# Nanobody substitutions against acyl carrier protein

The target is acyl carrier protein from Bacteroidota: MNNSEKLLNVFSNALGIRKDKVNDQLAYQTFPQWDSISHMVLITELEDAFEIQLNDKDVLQMDTYSNVKSQLQKYNISFD

The starting nanobody binder, numbered sequentially along its chain: EVQLVESGGGLVQPGGSLRLSCAASGFSISDVKRIGWVRRAPGKGEELVAEIYKPGGSTDYADSVKGRFTISADISKNTAYLQMNSLRVEDTAVYYCAKLVKEGDNIVIHWGQGTLVTVSS

Every structure and binding outcome here is a computed prediction, not a laboratory measurement.

## CDR1 and CDR2

Problem: In the binder's CDR1, K33 rests against target T44, while R34 hydrogen-bonds to T44 and forms a salt bridge with target E47. How does predicted binding shift, if at all, with K33->R and R34->A?

Solution: It shifts downward, and the starting sequence remains the working design. No reliable bound arrangement emerges. Alanine cannot make arginine's polar contacts, a plausible cause, though neither substitution is tested alone.

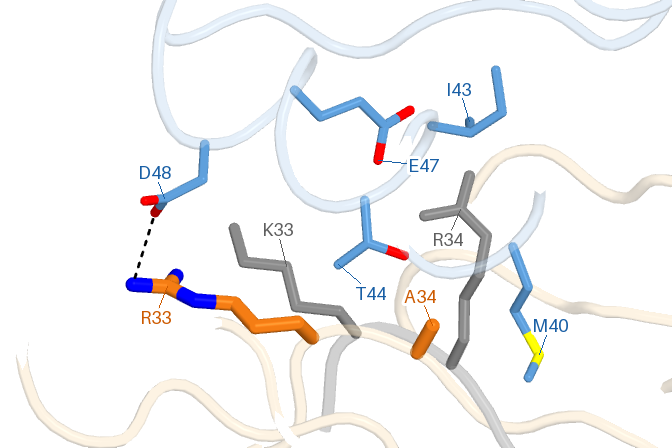
K33->R and R34->A near target T44, E47 and D48, with old side chains gray, new ones orange and target residues blue. Throughout, dashed lines are the polar contacts of just the one model drawn; the description keeps to bonds found in a majority of the models.

Problem: Binder Y53, in CDR2, only grazes target D56 and V59. Is Y53->R tolerated without loss of predicted affinity?

Solution: Yes, predicted affinity even improves, and R53 joins the working design. It forms salt bridges with target E47 and D56 and hydrogen-bonds to the target L54 backbone. A long, positive side chain likely suits this acidic patch.

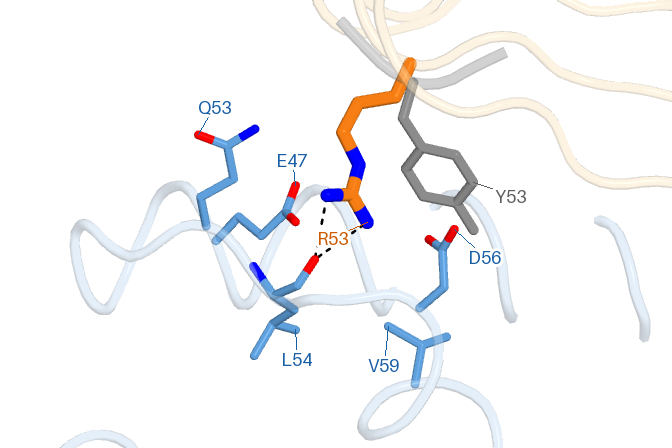
Y53->R near target E47, L54, D56 and V59.

## Contacts across the three loops

Problem: Binder S58 in CDR2 hydrogen-bonds to target D56, and N106 in CDR3 brushes target N13 and E45. Is S58->R with N106->R an upgrade over the working design?

Solution: Yes, it is a predicted upgrade, and both carry forward. R58 hydrogen-bonds to the target L54 backbone, while R106 lies against target N13 and hydrogen-bonds to its backbone. Arginine's reach may help, but the credit cannot be divided.

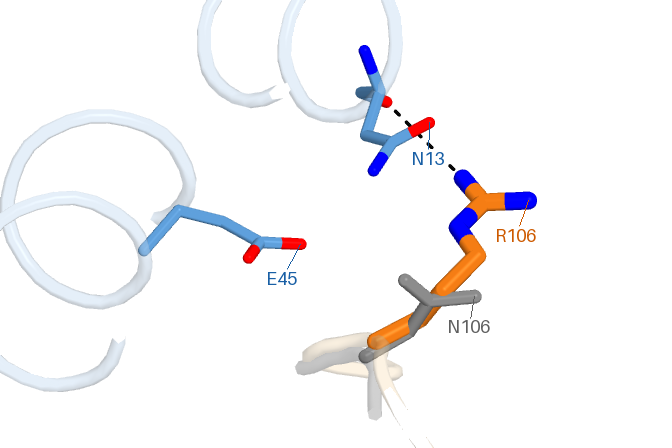
N106->R beside target N13 and E45.

Problem: Binder K102, in CDR3, sits against target D48 in a salt bridge. Indicate whether K102->D raises, lowers or preserves predicted binding.

Solution: It lowers predicted binding sharply and is dropped. The binder can no longer be placed with confidence, probably because a repulsion between two acids replaces the salt bridge.

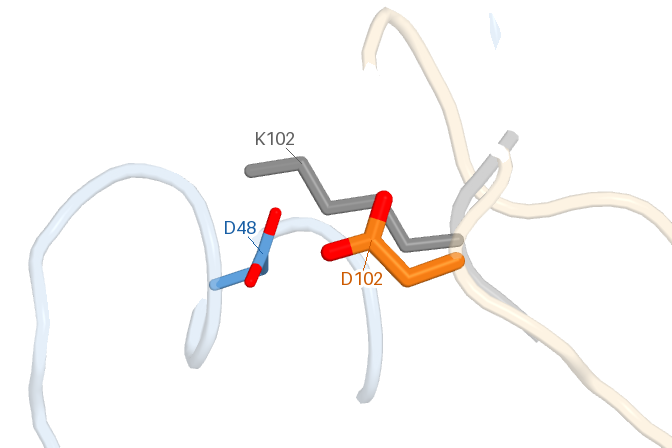
K102->D beside target D48.

Problem: Binder R53 now hydrogen-bonds to the target L54 backbone and pairs with target D56. I107, in CDR3, nestles against target T44, E45 and D48, with a backbone hydrogen bond to E45. Do R53->W and I107->F leave binding unchanged?

Solution: No, predicted binding goes far down, and neither is kept. W53 trades polar bonds for contact with target I43 and V59, while F107 retains isoleucine's contacts. Binder K33 loses target T44, and binder W111 loses target I37. Lost charge, added bulk or both could be responsible.

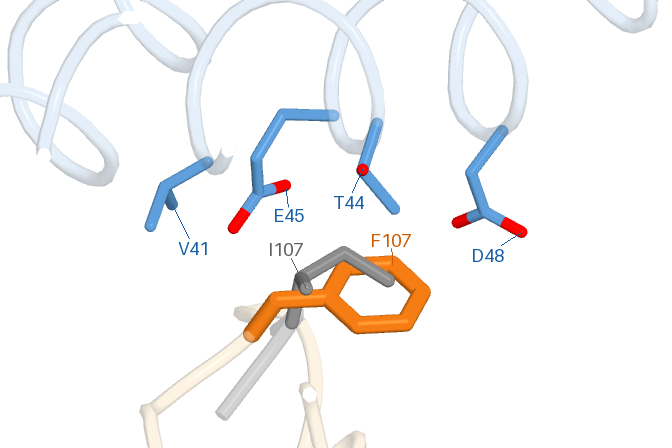
I107->F among target V41, T44, E45 and D48.

Problem: Binder R34 engages target T44 and E47, and binder R106 touches target N13 and bonds to its backbone. Explain briefly how R34->E with R106->S changes binding.

Solution: The pair erodes predicted binding and is set aside. E34 touches target M40 and keeps the T44 hydrogen bond but not the E47 bridge; S106 touches N13 without bonding. Binder R58 gains a bridge to E47, and binder R53 loses its bond to target L54. Charge reversal near E47 is a likely, though unisolated, cause.

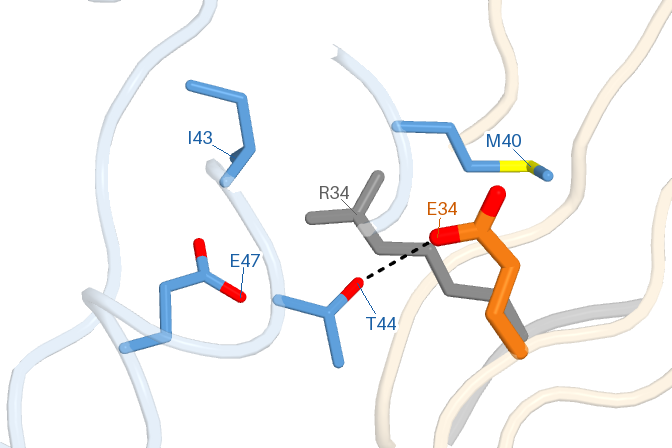
R34->E near target M40, T44 and E47.

Problem: Binder R106 rests on target N13 and hydrogen-bonds to its backbone. How does predicted binding shift, if at all, with R106->I?

Solution: It shifts downward, so R106 stays. Isoleucine only skims target N13 and E45, and a hydrophobic side chain may be a poor match for these polar neighbors.

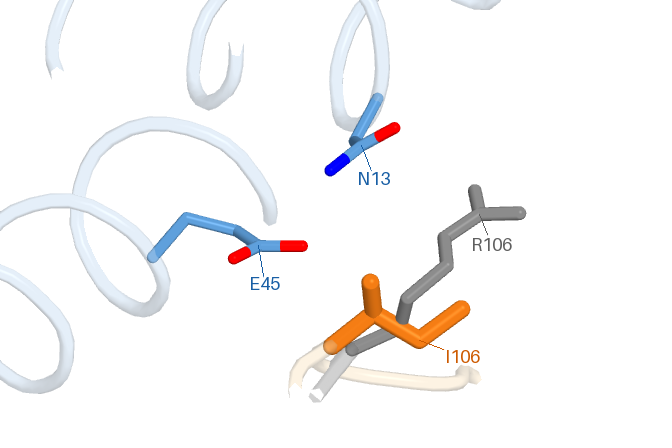
R106->I beside target N13 and E45.

Problem: Binder R58 hydrogen-bonds to the target L54 backbone. Is R58->E tolerated without loss of predicted affinity?

Solution: Yes, predicted affinity is about unchanged, and the working design keeps R58. E58 lies against target D56 despite their like charges. The contacts do not explain this tolerance, which suggests that arginine is dispensable here.

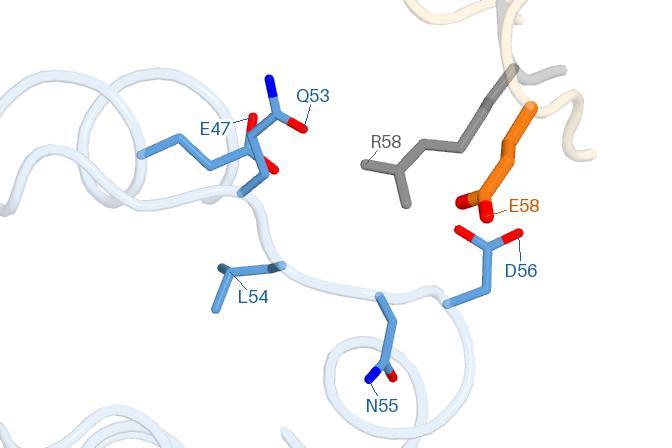
R58->E near target E47, L54 and D56.

Problem: Binder K102 leans on target D48 and pairs with its charge. Is K102->Y an upgrade over the working design?

Solution: No, it is a large predicted downgrade and is discarded. The candidate yields no trustworthy complex. Since neutral tyrosine and acidic aspartate both fare badly, losing the positive charge probably matters even without added repulsion.

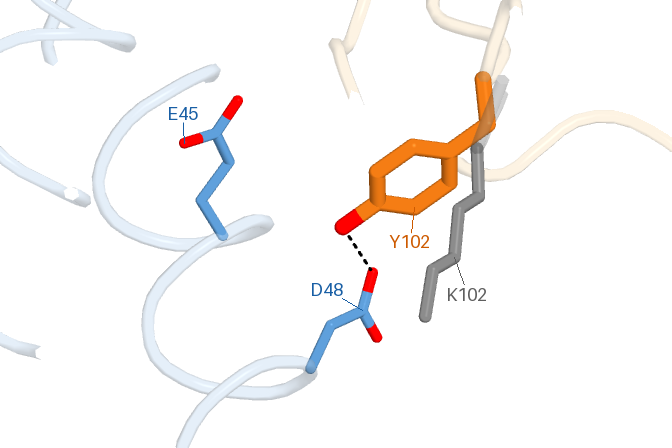
K102->Y near target E45 and D48.

## The rim and neighboring CDR3 positions

Problem: Binder K54, in CDR2, has no consistent contact with the target. Does K54->I raise, lower or preserve predicted binding?

Solution: It raises predicted binding, and I54 enters the working design. Isoleucine has no consistent target partner either, so contacts do not explain the gain. An effect on the loop's shape is one possibility.

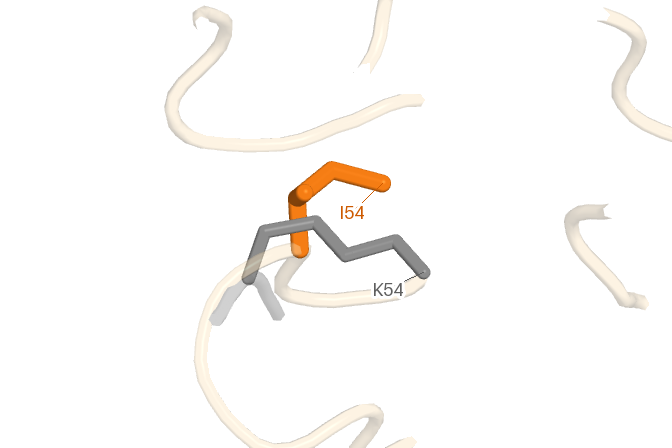
K54->I, with no target residue near enough to draw.

Problem: Binder D105, in CDR3, lightly touches target N13 and E45. Does D105->S leave binding unchanged?

Solution: Yes, predicted binding is essentially unchanged, and D105 stays. Serine grazes only E45, and binder I107 loses a contact with target V41. Position 105 seems to contribute little with either side chain.

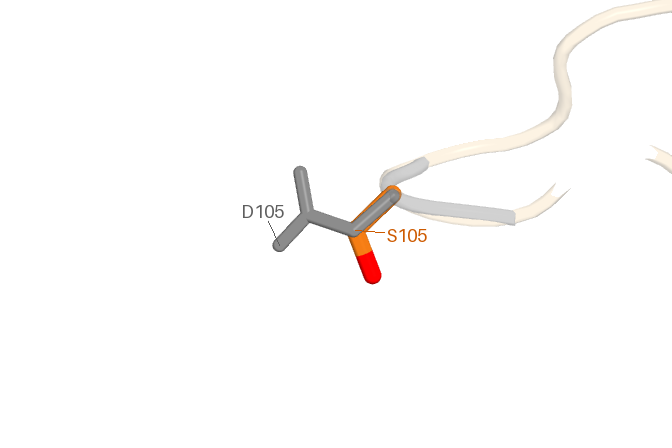
D105->S, with no target residue in view.

Problem: In the current working design, binder R106 simply rests against target N13. How does R106->S alone affect binding?

Solution: It leaves predicted binding about as is and is not adopted. Serine brushes target N13 and E45, and binder I109 loses contact with target V41. A small polar residue appears sufficient here, which points toward R34->E as the trouble in the earlier pair, although the working design has since changed.

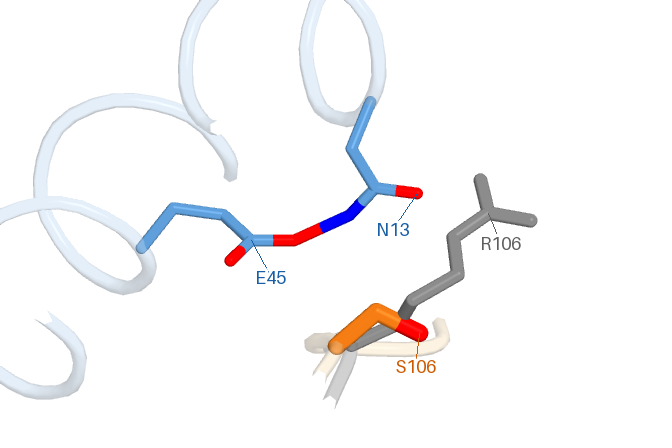
R106->S beside target N13 and E45.

Problem: Binder R106 touches target N13, and I109, also in CDR3, sits against target V41. How does predicted binding shift, if at all, with R106->T and I109->Q?

Solution: It shifts steeply downward, and both are dropped. T106 just reaches target E45, while Q109 still meets V41. A polar amide against hydrophobic valine may be costly, but this candidate alone cannot separate the two substitutions.

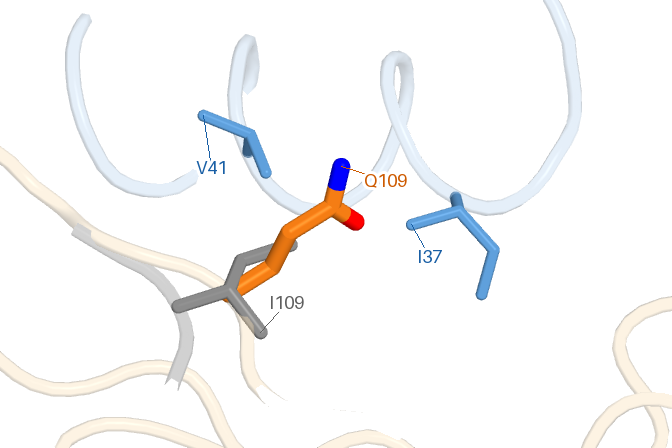
I109->Q near target I37 and V41.

Problem: Binder S28, in CDR1, has no lasting target contact, while binder R106 touches target N13. Is S28->L with R106->T tolerated without loss of predicted affinity?

Solution: Yes, predicted affinity is about the same, and the working design stands. L28 finds no regular partner, and T106 maintains the N13 contact, so the interface probably changes little.

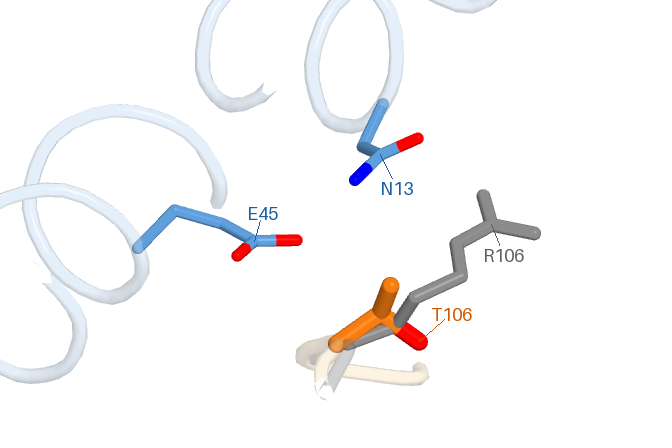
R106->T beside target N13 and E45, in the candidate also carrying S28->L.

Problem: Binder R106 still lies against target N13. Is R106->T by itself an upgrade over the working design?

Solution: No, it is a predicted sideways move, and R106 stays. Threonine touches N13, although binder I107 and I109 both lose contact with target V41. With threonine tolerated alone, the steep drop in its pairing with I109->Q most likely comes from the glutamine.

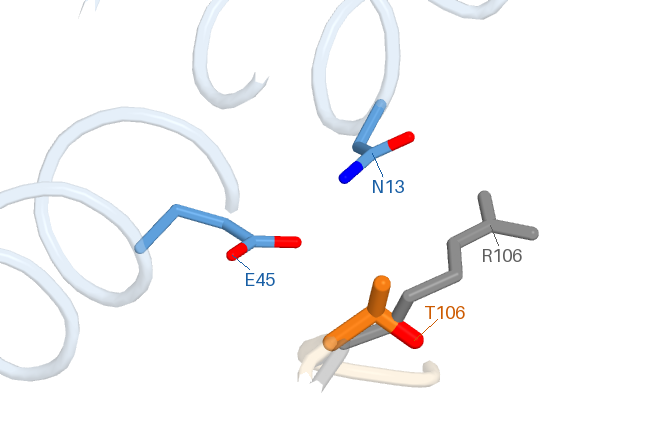
R106->T alone, beside target N13 and E45.

## The target's helical face and adjoining loop

Problem: Binder L100, in CDR3, fits against target M40, V41 and T44. Indicate whether L100->S raises, lowers or preserves predicted binding.

Solution: It lowers predicted binding greatly, so L100 stays. No dependable binding geometry is found. Small, polar serine probably cannot cover the largely hydrophobic stretch of helix that leucine spans.

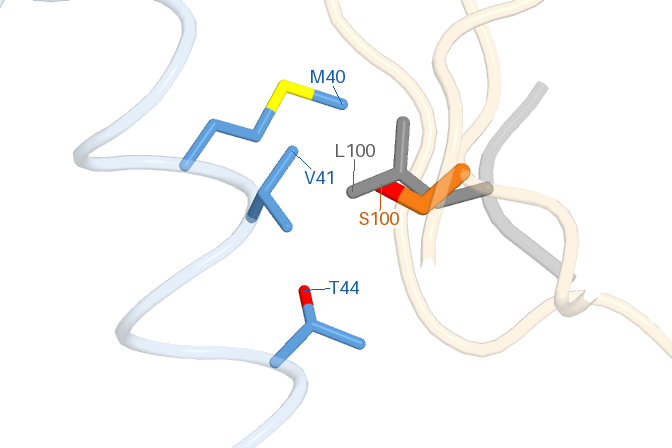
L100->S near target M40, V41 and T44.

Problem: Binder R53 now forms a salt bridge with target E47 and touches target Q53. Does R53->Y, which restores the starting residue, leave binding unchanged?

Solution: No, predicted binding goes down, and R53 is retained. Tyrosine touches target Q53 but cannot form the bridge. Binder R58 pairs with E47 instead, and binder I107 loses target V41. Positive charge at binder position 53 again appears useful, and R58 seems not to compensate fully.

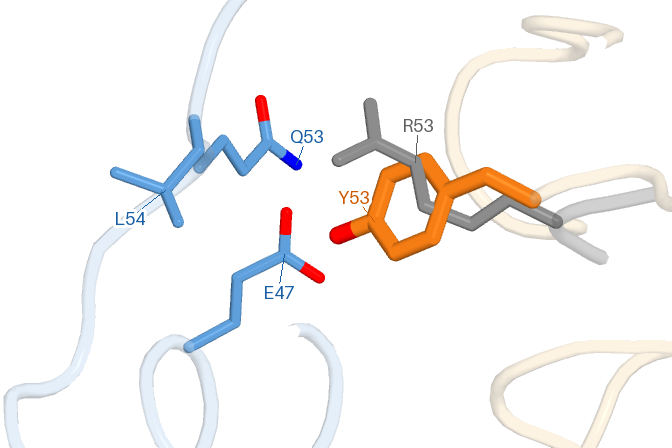
R53->Y near target E47, Q53 and L54.

Problem: Binder R34 hydrogen-bonds to target T44 and bridges to target E47. Explain briefly how R34->W affects binding.

Solution: It severely erodes predicted binding and is rejected. Tryptophan meets target M40 but makes neither polar contact. Binder K33 also loses a salt bridge with target D48, and binder L48 loses M40. The bulky ring may disturb its neighbors as well as removing a useful charge.

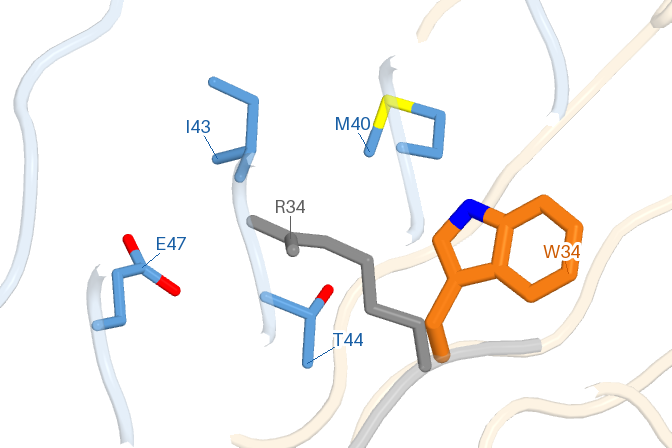
R34->W near target M40, T44 and E47.

Problem: Binder I109 sits against target V41. How does predicted binding shift, if at all, with I109->Y?

Solution: It shifts downward, and I109 stays. Tyrosine reaches target I37 as well as V41, so the contacts alone do not explain the loss. Taken with the glutamine candidate, this suggests a preference for a compact, nonpolar side chain.

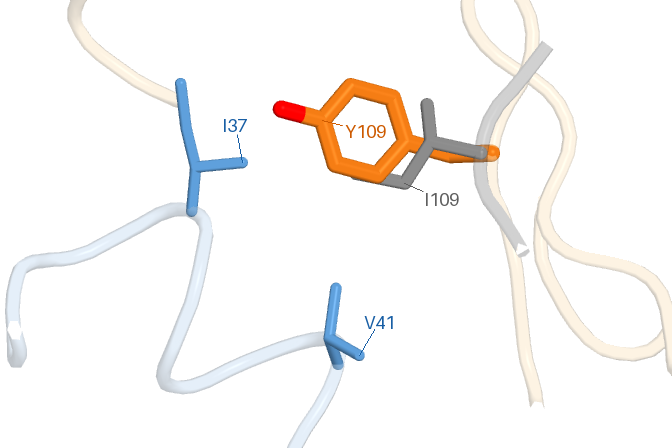
I109->Y near target I37 and V41.

## What the target wants from a binder

The best design carries Y53->R, K54->I, S58->R and N106->R. Its interface is confidently modelled, and it is predicted to bind far better than the start.

Its sequence: EVQLVESGGGLVQPGGSLRLSCAASGFSISDVKRIGWVRRAPGKGEELVAEIRIPGGRTDYADSVKGRFTISADISKNTAYLQMNSLRVEDTAVYYCAKLVKEGDRIVIHWGQGTLVTVSS

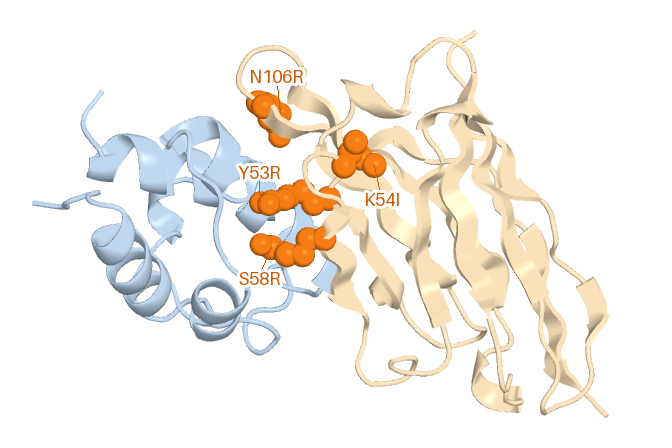
The whole final complex, with the target pale blue, the binder pale orange and side chains that differ from the start as orange spheres.

The predictions favor positive side chains facing the target's acids. Binder K102 pairs with target D48, and binder R34 and R53 pair with target E47. Every candidate replacing one of these three is predicted to bind worse. Binder K33 adds another bridge to D48, though it is never tested alone.

Along the target helix, the predictions favor aliphatic side chains: binder L100 over target M40, V41 and T44, and binder I109 on V41. Binder I107 probably belongs with them, but it changes only in a pair. The binder's framework extends the interface through untested positions, with V38, E46 and W111 on target I37, and L48 on target S36 and M40.

The binder's rim is more forgiving. Position 58 accepts glutamate, even though R58 bridges to target D56 in the final design. Position 105 accepts serine, and position 106 does about equally well with arginine, serine or threonine. Isoleucine is favored over lysine at position 54, for no evident contact reason.

The predictions argue against removing or reversing the binder's charge at 34, 53 or 102, shrinking L100 to serine, placing a polar or aromatic residue at 109, and putting isoleucine at 106.